Q: The target is a heme-binding protein from Alphaproteobacteria, or possibly one domain of it: MKSLTRQIIAPGTALEIVQTALADARGQGLEVAVAVTDPFGVLAAFGKTDGALASVGTFAQDKAYTAGLQGKSTKAFGERMASSPSLTMGLASRERFLVWGGGVSIWEGDACIGGLGVSGAQDHEDIAIAEAAIRAVGLEPR

The starting design is a minibinder: DVEEIKKEFEKALESPKMKKALNIVMLRIYSLLYDEGKAKEILKMLEEYEKRKDIPAEAYEGIRQMKSIVEEKLSQ

In silico complex, binder last:
């Protein structure tokens, strides 16, 4: 075959995930930014709570970008990148990759269809919000 | 070497590409976590910087992220 088919997250689903994550954060009194990309790192949806710091918006986007492109969480990606100097140097050459916790890949069956990034709270809170939002729409976080 | 990582951290705070520089420092911190004493020294440094009010606002998420991996290791 000379071409491939790749599933990507539907824009409506991306918006639903962002809205769910923001509602979850508000319910906990947390200030966050939330981004969803497709598996090519193209932004599909973005939102912030009213009190989120300006800086966390780009962090959420880069976490989503990283998780969507790598098909794995930003935490797992960071652990792999730290395993050898050559992998660490490879990350140093990439502008947008981020190894901070709170990026989670979005899966439908065996396909990674995008990435979700949450920033602004503690690492474990960002991850929990991300995973819950993905599950709420019937998709699998990784 | 903890002292080398502390110098890199401080340099990252002055970098025009601070997020990327802190991302690399975090990977270097991972490499020290096998040593409990070094992990505790890094945590102390991070706690000191977390309390400061004169560093860029975007650095605080990087500090929280670095603390998270150190605290997780120390709790094992």
């Amino acid at each position: 075959m000379k071409s491939l088919t790749r599933q990507i997250i539907a824009p409506g689903t991306a918006l639903e995930i962002v809205q769910t994550a923001l509602a979850d954060a508000r319910g906990q009194g947390l200030e966050v930014a939330v981004a969803v990309t497709d598996p090519f790192g193209v932004l599909a949806a973005f939102g912030k709570t009213d009190g989120a710091l300006a800086s966390v918006g780009t962090f959420a986007q880069d976490k989503a970008y990283t998780a969507g492109l790598q098909g794995k969480s930003t935490k797992a990606f960071g652990e792999r990148m730290a395993s050898s100097p050559s992998l660490t140097m490879g990350l140093a050459s990439r502008e947008r990759f981020l190894v901070w916790g709170g990026g989670v890949s979005i899966w439908e069956g065996d396909a990674c269809i995008g990435g979700l990034g949450v920033s602004g709270a503690q690492d474990h809170e960002d991850i929990a919000i991300a995973e819950a939002a993905i599950r709420a729409v019937g998709l699998e976080p990784r | 070497d903890v002292e080398e990582i502390k110098k890199e951290f401080e340099k990252a705070l002055e970098s025009p590409k601070m997020k990327k520089a802190l991302n690399i420092v975090m990977l270097r911190i991972y490499s020290l976590l096998y040593d409990e004493g070094k992990a505790k020294e890094i945590l102390k440094m991070l706690e000191e910087y977390e309390k400061r009010k004169d560093i860029p606002a975007e650095a605080y998420e990087g500090i929280r992220q670095m603390k998270s991996i150190v605290e997780e290791k120390l709790s094992q």

Where do the two meet?

A: Every structure and outcome described here is predicted by a model, not measured in an experiment. Binder helix 2 lies against a largely nonpolar patch, including target M81, A82, L91 and A92, and the target loop from F97 to G101. Binder helix 4 meets target F59 and W100, along with charged target residues such as K63, K75 and D123.

Q: With the starting design as the current lead, what does K19M/R64W do?

A: Predicted affinity stays about the same, so neither mutation is kept. On helix 2, binder K19 forms a salt bridge with target D62 and rests against target F59, L98 and W100. Methionine keeps only the F59 and L98 contacts. On helix 4, binder R64 grazes the target, whereas tryptophan settles against target A121. The salt bridge may be dispensable, though one mutation could mask the other.

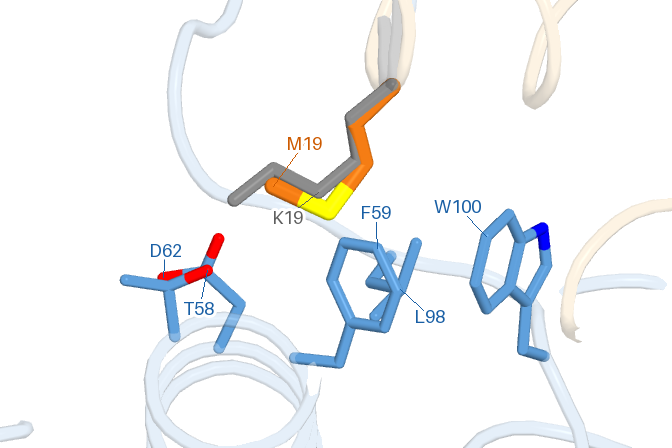
Binder K19M beside target F59, D62, L98 and W100, with the old side chain gray, the new one orange and target residues blue. In every panel, a dashed line is a polar contact in that particular model; a bond that most other predictions lack is treated as absent in the text.

Q: What about L22A, on helix 2?

A: The predicted effect is negative. Binder L22 only brushes target W100, yet the alanine variant cannot be placed reliably on the target. Leucine's bulk may support the local packing more than that light contact suggests.

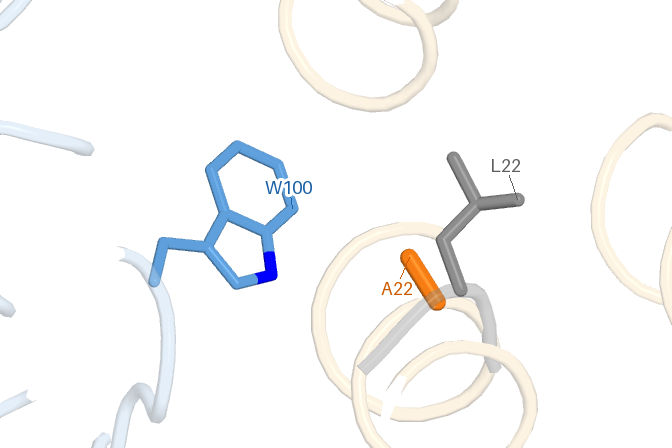
Binder L22A with target W100.

Q: How does K20S/E72D fare?

A: Predicted affinity falls. On helix 2, binder K20 lies against target A92 and hydrogen-bonds to its backbone, while serine bonds to the backbone of target E95 instead. On helix 4, binder D72 preserves glutamate's salt bridge with target K75 but sits near the negative target D123. Lost packing or charge repulsion could be responsible, and this variant cannot separate them.

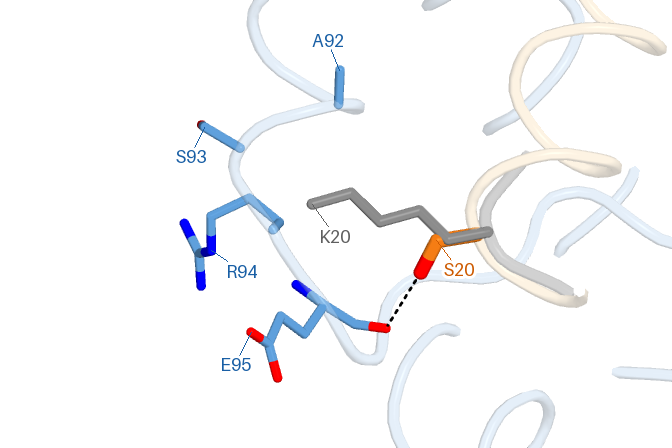
Binder K20S with target A92, S93, R94 and E95.

Q: And N23K, on helix 2?

A: It is predicted to be severely damaging. Binder N23 hydrogen-bonds to the backbone of target F97 and V99 and nestles against L98 and V99. With lysine, no trustworthy binding arrangement emerges. An amide can both donate and accept hydrogen bonds, whereas lysine only donates, and its charge probably suits this snug spot poorly.

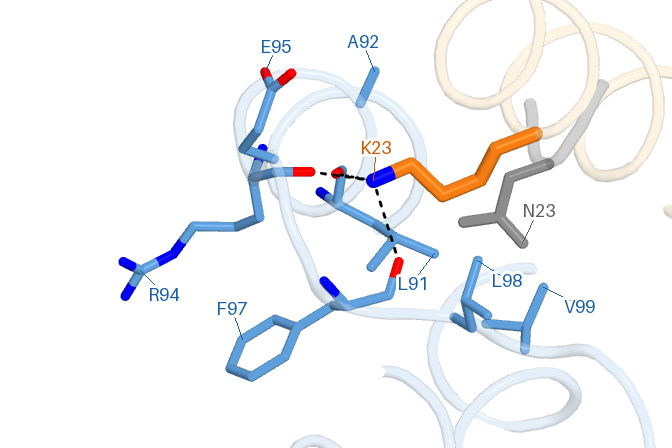
Binder N23K among target residues including L91, F97, L98 and V99.

Q: What happens with E58Q, on helix 4?

A: It is predicted to be tolerated, without benefit. Binder E58 rests on target F59, while glutamine only skims target S55 and F59. Neither the charge nor that packing appears essential.

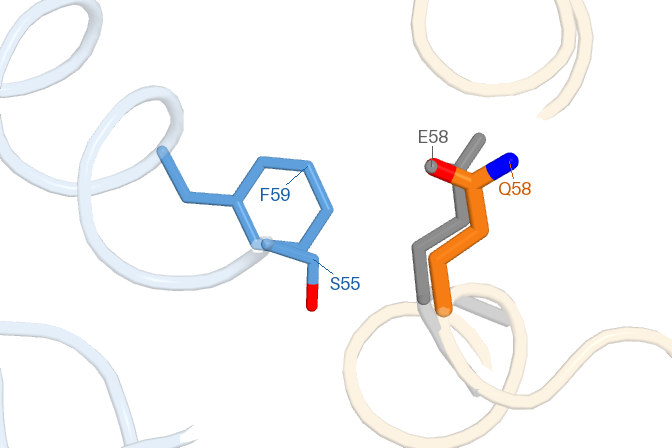
Binder E58Q with target S55 and F59.

Q: What does R64W do alone?

A: The predicted effect is neutral. Arginine and tryptophan both make only glancing contact with target G120, A121 and Q122. This suggests that R64W hides no large cost of K19M in the earlier pair.

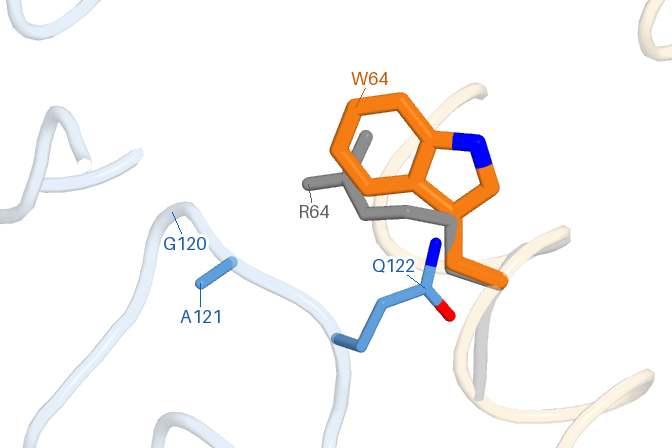
Binder R64W with target G120, A121 and Q122.

Q: What is the effect of M26W, on helix 2?

A: Predicted affinity falls. Binder M26 sits at the fringe of target V99 and W100, and with tryptophan the binder's placement becomes uncertain. A large, rigid ring may not fit beside this loop as flexible methionine does.

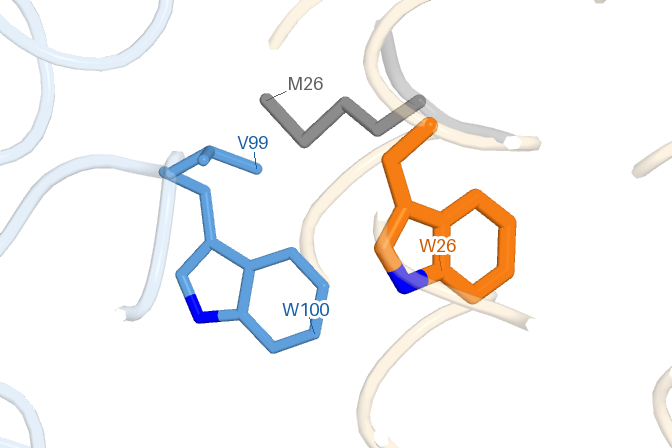
Binder M26W with target V99 and W100.

Q: How about A57V, on helix 4?

A: Predicted affinity hardly moves. Binder A57 has no persistent contact with the target, and valine only just reaches target L53, probably burying too little surface to matter.

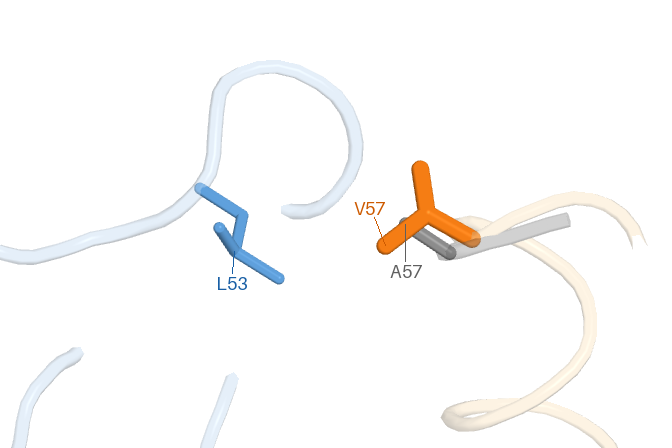
Binder A57V with target L53.

Q: What does Q65E do on helix 4?

A: It is predicted to destabilize the complex, so the starting design remains the current lead. Binder Q65 leans on target W100 and hydrogen-bonds to the backbone of target G101. Glutamate keeps both contacts and adds a salt bridge with target K63, but binder E61 loses its own bridge to that lysine. The new charge also lies near target D123 and D126, so the variant probably just trades one salt bridge for another while adding repulsion.

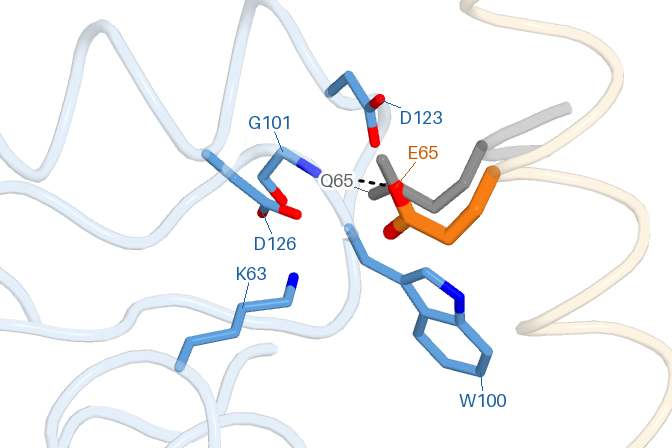
Binder Q65E with target K63, W100, G101, D123 and D126.

Q: And Q65S, at the same position?

A: Predicted affinity rises sharply, and this variant becomes the current lead. Serine retains the contacts with target W100 and G101 and adds a hydrogen bond to target D123, while binder S68 loses its bond to that aspartate. On helix 2, binder L22 and M26 now press against target W100 and V99 respectively, and binder K20 gains a salt bridge with target E95. A small, neutral side chain may suit the acidic surroundings and let the binder sit closer to the loop.

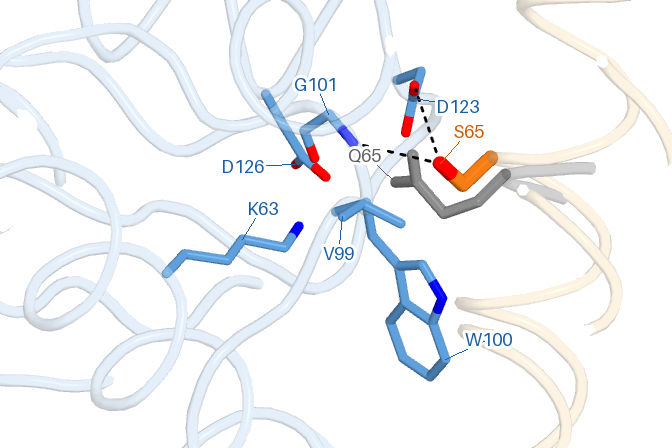
Binder Q65S with target residues including K63, W100, G101 and D123.

Q: With S65 in place, what does Y49M do on helix 3?

A: The predicted effect is negative. Neither tyrosine nor methionine stays in contact with the target, so the interface does not explain this. Tyrosine might help hold the binder's own fold together.

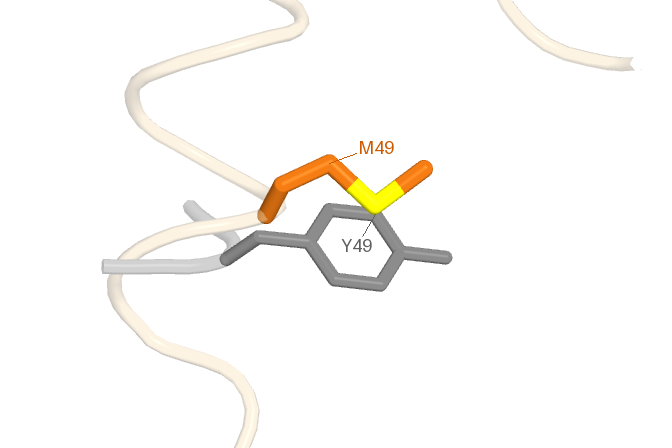
Binder Y49M, with no target residue near enough to be drawn.

Q: How does N23Q fare?

A: It is predicted to be advantageous and joins Q65S in the current lead. Glutamine keeps asparagine's hydrogen bonds to the backbone of target F97 and V99 and extends its packing from L98 and V99 to W100. Nearby, binder K20 exchanges its salt bridge for bonds to the backbone of target L91 and R94, while binder L22 and M26 ease off the loop. Since lysine is long too, the benefit probably comes from extra reach combined with a neutral amide.

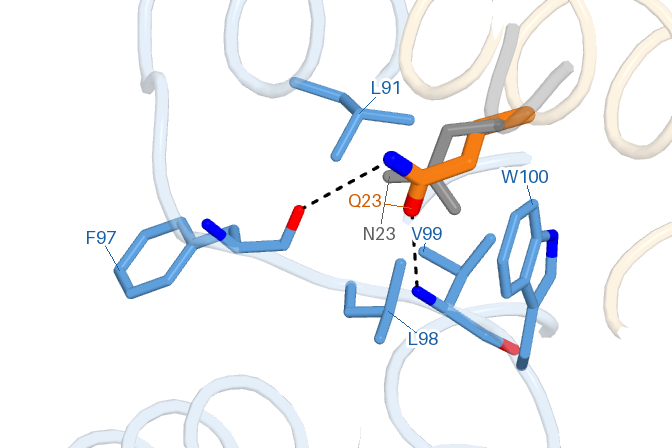
Binder N23Q with target L91, F97, L98, V99 and W100.

Q: What about S68G, on helix 4?

A: Predicted affinity is essentially unchanged, and serine stays. In the current lead, binder S68 rests against target D123, which glycine scarcely reaches. Binder S65 also loses its bond to D123, while binder E50 gains one to target Q122. The side chain at position 68 seems to contribute little, or its loss is offset.

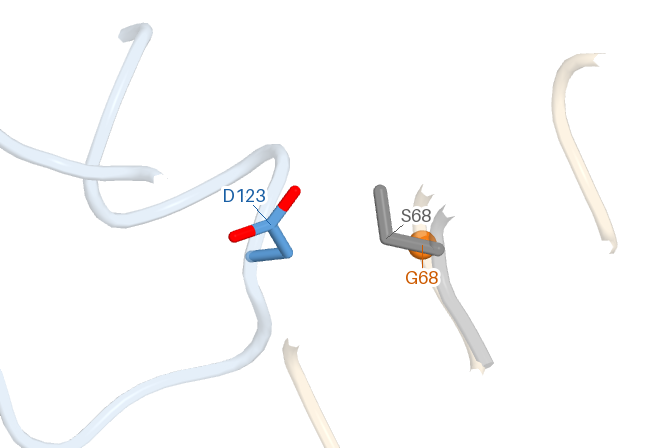
Binder S68G with target D123.

Q: What happens with Q23N/L27F, both on helix 2?

A: The pair is predicted to destabilize the complex greatly. Binder L27 fits among target G78, M81, A82, T88, L91 and V99, and phenylalanine loses the contact with L91. The restored binder N23 bonds to target W100 and the backbone of F97, but misses the backbone of V99. Undoing N23Q probably accounts for some of the loss, and the larger ring may also shift the helix, though this variant does not isolate its share.

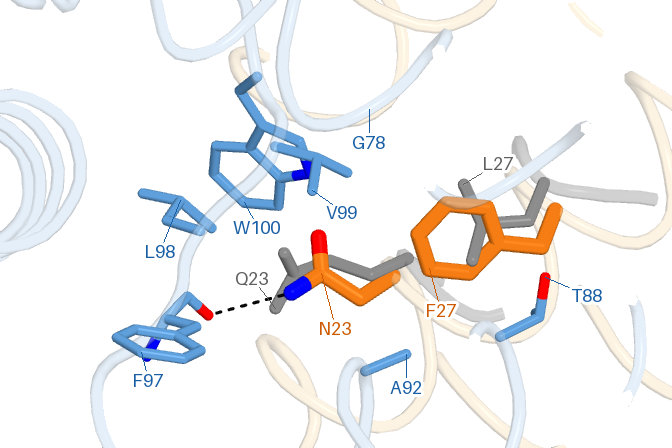
Binder Q23N/L27F with target residues including G78, T88, F97, V99 and W100.

Q: And I24M/M26Q, on the same helix?

A: The predicted effect is positive, and both mutations enter the current lead. Binder I24 contacts target A92, whereas the longer methionine also reaches target L91. At binder position 26, glutamine replaces methionine's faint contact with a hydrogen bond to the backbone of target V99. Elsewhere, binder L22 returns to target W100 and binder S68 bonds to target D123, while binder S65 loses its bonds to target G101 and D123. Fuller nonpolar packing and the new backbone bond are both plausible causes, so neither mutation can take the credit alone.

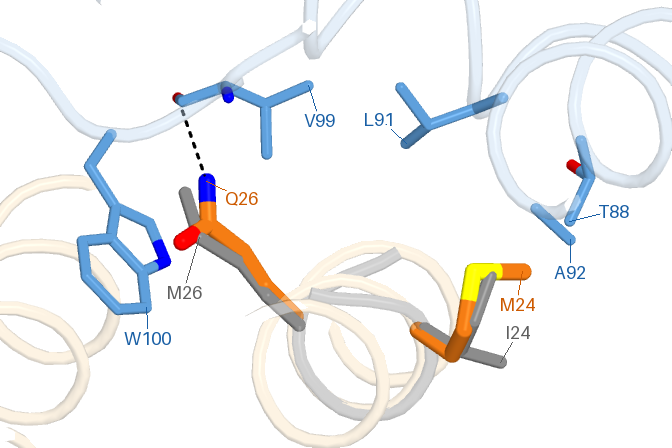
Binder I24M/M26Q with target T88, L91, A92, V99 and W100.

Q: What does F9I do on helix 1?

A: It is predicted to be tolerated but brings no gain, so it is not kept. Neither side chain has lasting contact with the target. Binder E50 and K67 pick up hydrogen bonds to target Q122, apparently to little effect.

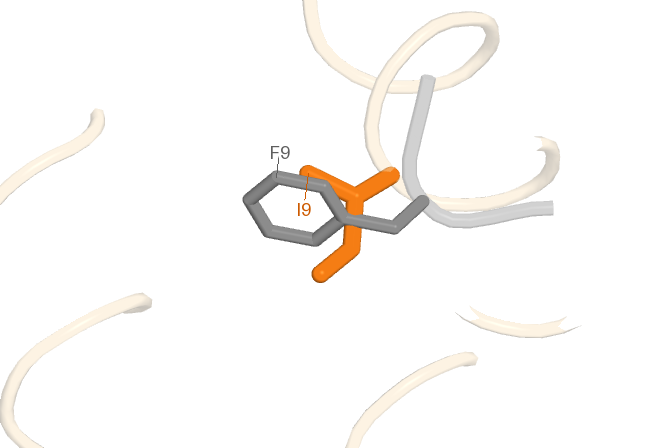
Binder F9I, with no target residue close enough to show.

Q: How does L27F fare on its own?

A: Predicted affinity falls, and leucine stays. Both side chains touch target M81, A82, T88 and L91, but phenylalanine gives up target G78 and picks up V99. The patch seems to fit branched leucine better than a flat, bulkier ring, which suggests that L27F also contributes to the loss with Q23N/L27F.

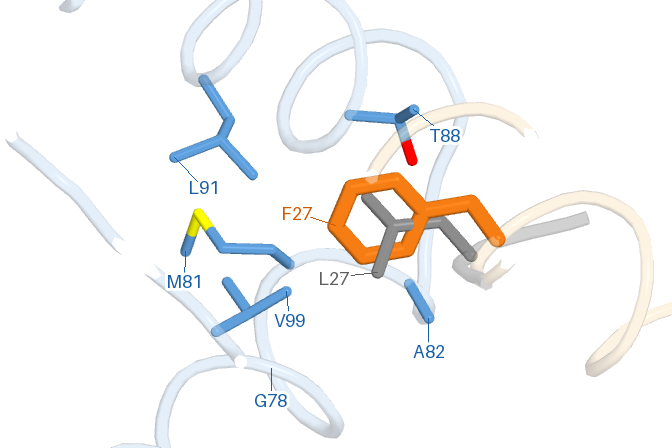
Binder L27F with target G78, M81, A82, T88, L91 and V99.

Q: Which design is best overall?

A: It carries N23Q/I24M/M26Q/Q65S. Its predicted affinity is far above that of the starting design, and its interface is modelled with confidence. Its sequence is: DVEEIKKEFEKALESPKMKKALQMVQLRIYSLLYDEGKAKEILKMLEEYEKRKDIPAEAYEGIRSMKSIVEEKLSQ

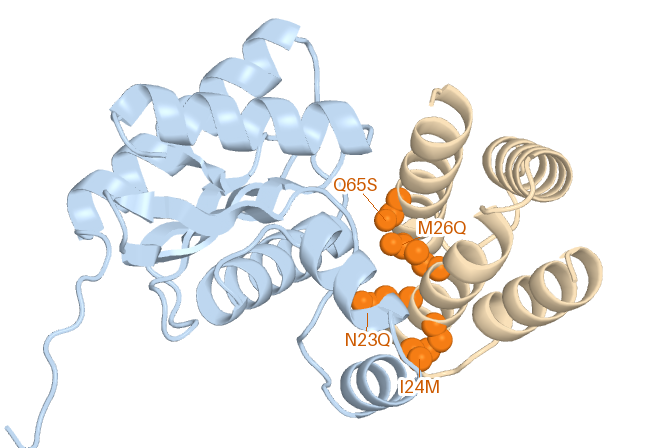
The whole final complex, with the target pale blue, the binder pale orange and the side chains that differ from the start as orange spheres.

Q: What does this target want from a binder?

A: The predictions favor a helix that hydrogen-bonds to the backbone of the target loop around F97 and V99 while covering the neighboring nonpolar patch. On the binder, that means a neutral amide at position 23, preferably glutamine, and leucine at 22 and 27. Methionine at 24 and glutamine at 26 are favored as a pair. On helix 4, position 65 does best with small, uncharged serine next to target W100.

Binder Y30 against target E79 and A82, and binder E61 against target F59, K63 and W100, also form part of the interface, though no variant tests them. Binder K20 and E72 are worth keeping, since changing them together is predicted to be damaging, as is replacing Y49 away from the interface. Binder positions 9, 19, 57, 58, 64 and 68 accept the substitutions tried without gain.

The predictions disfavor lysine at binder position 23, bulky aromatic rings at 26 and 27, trimming position 22 to alanine, and a negative charge at 65, close to target D123 and D126.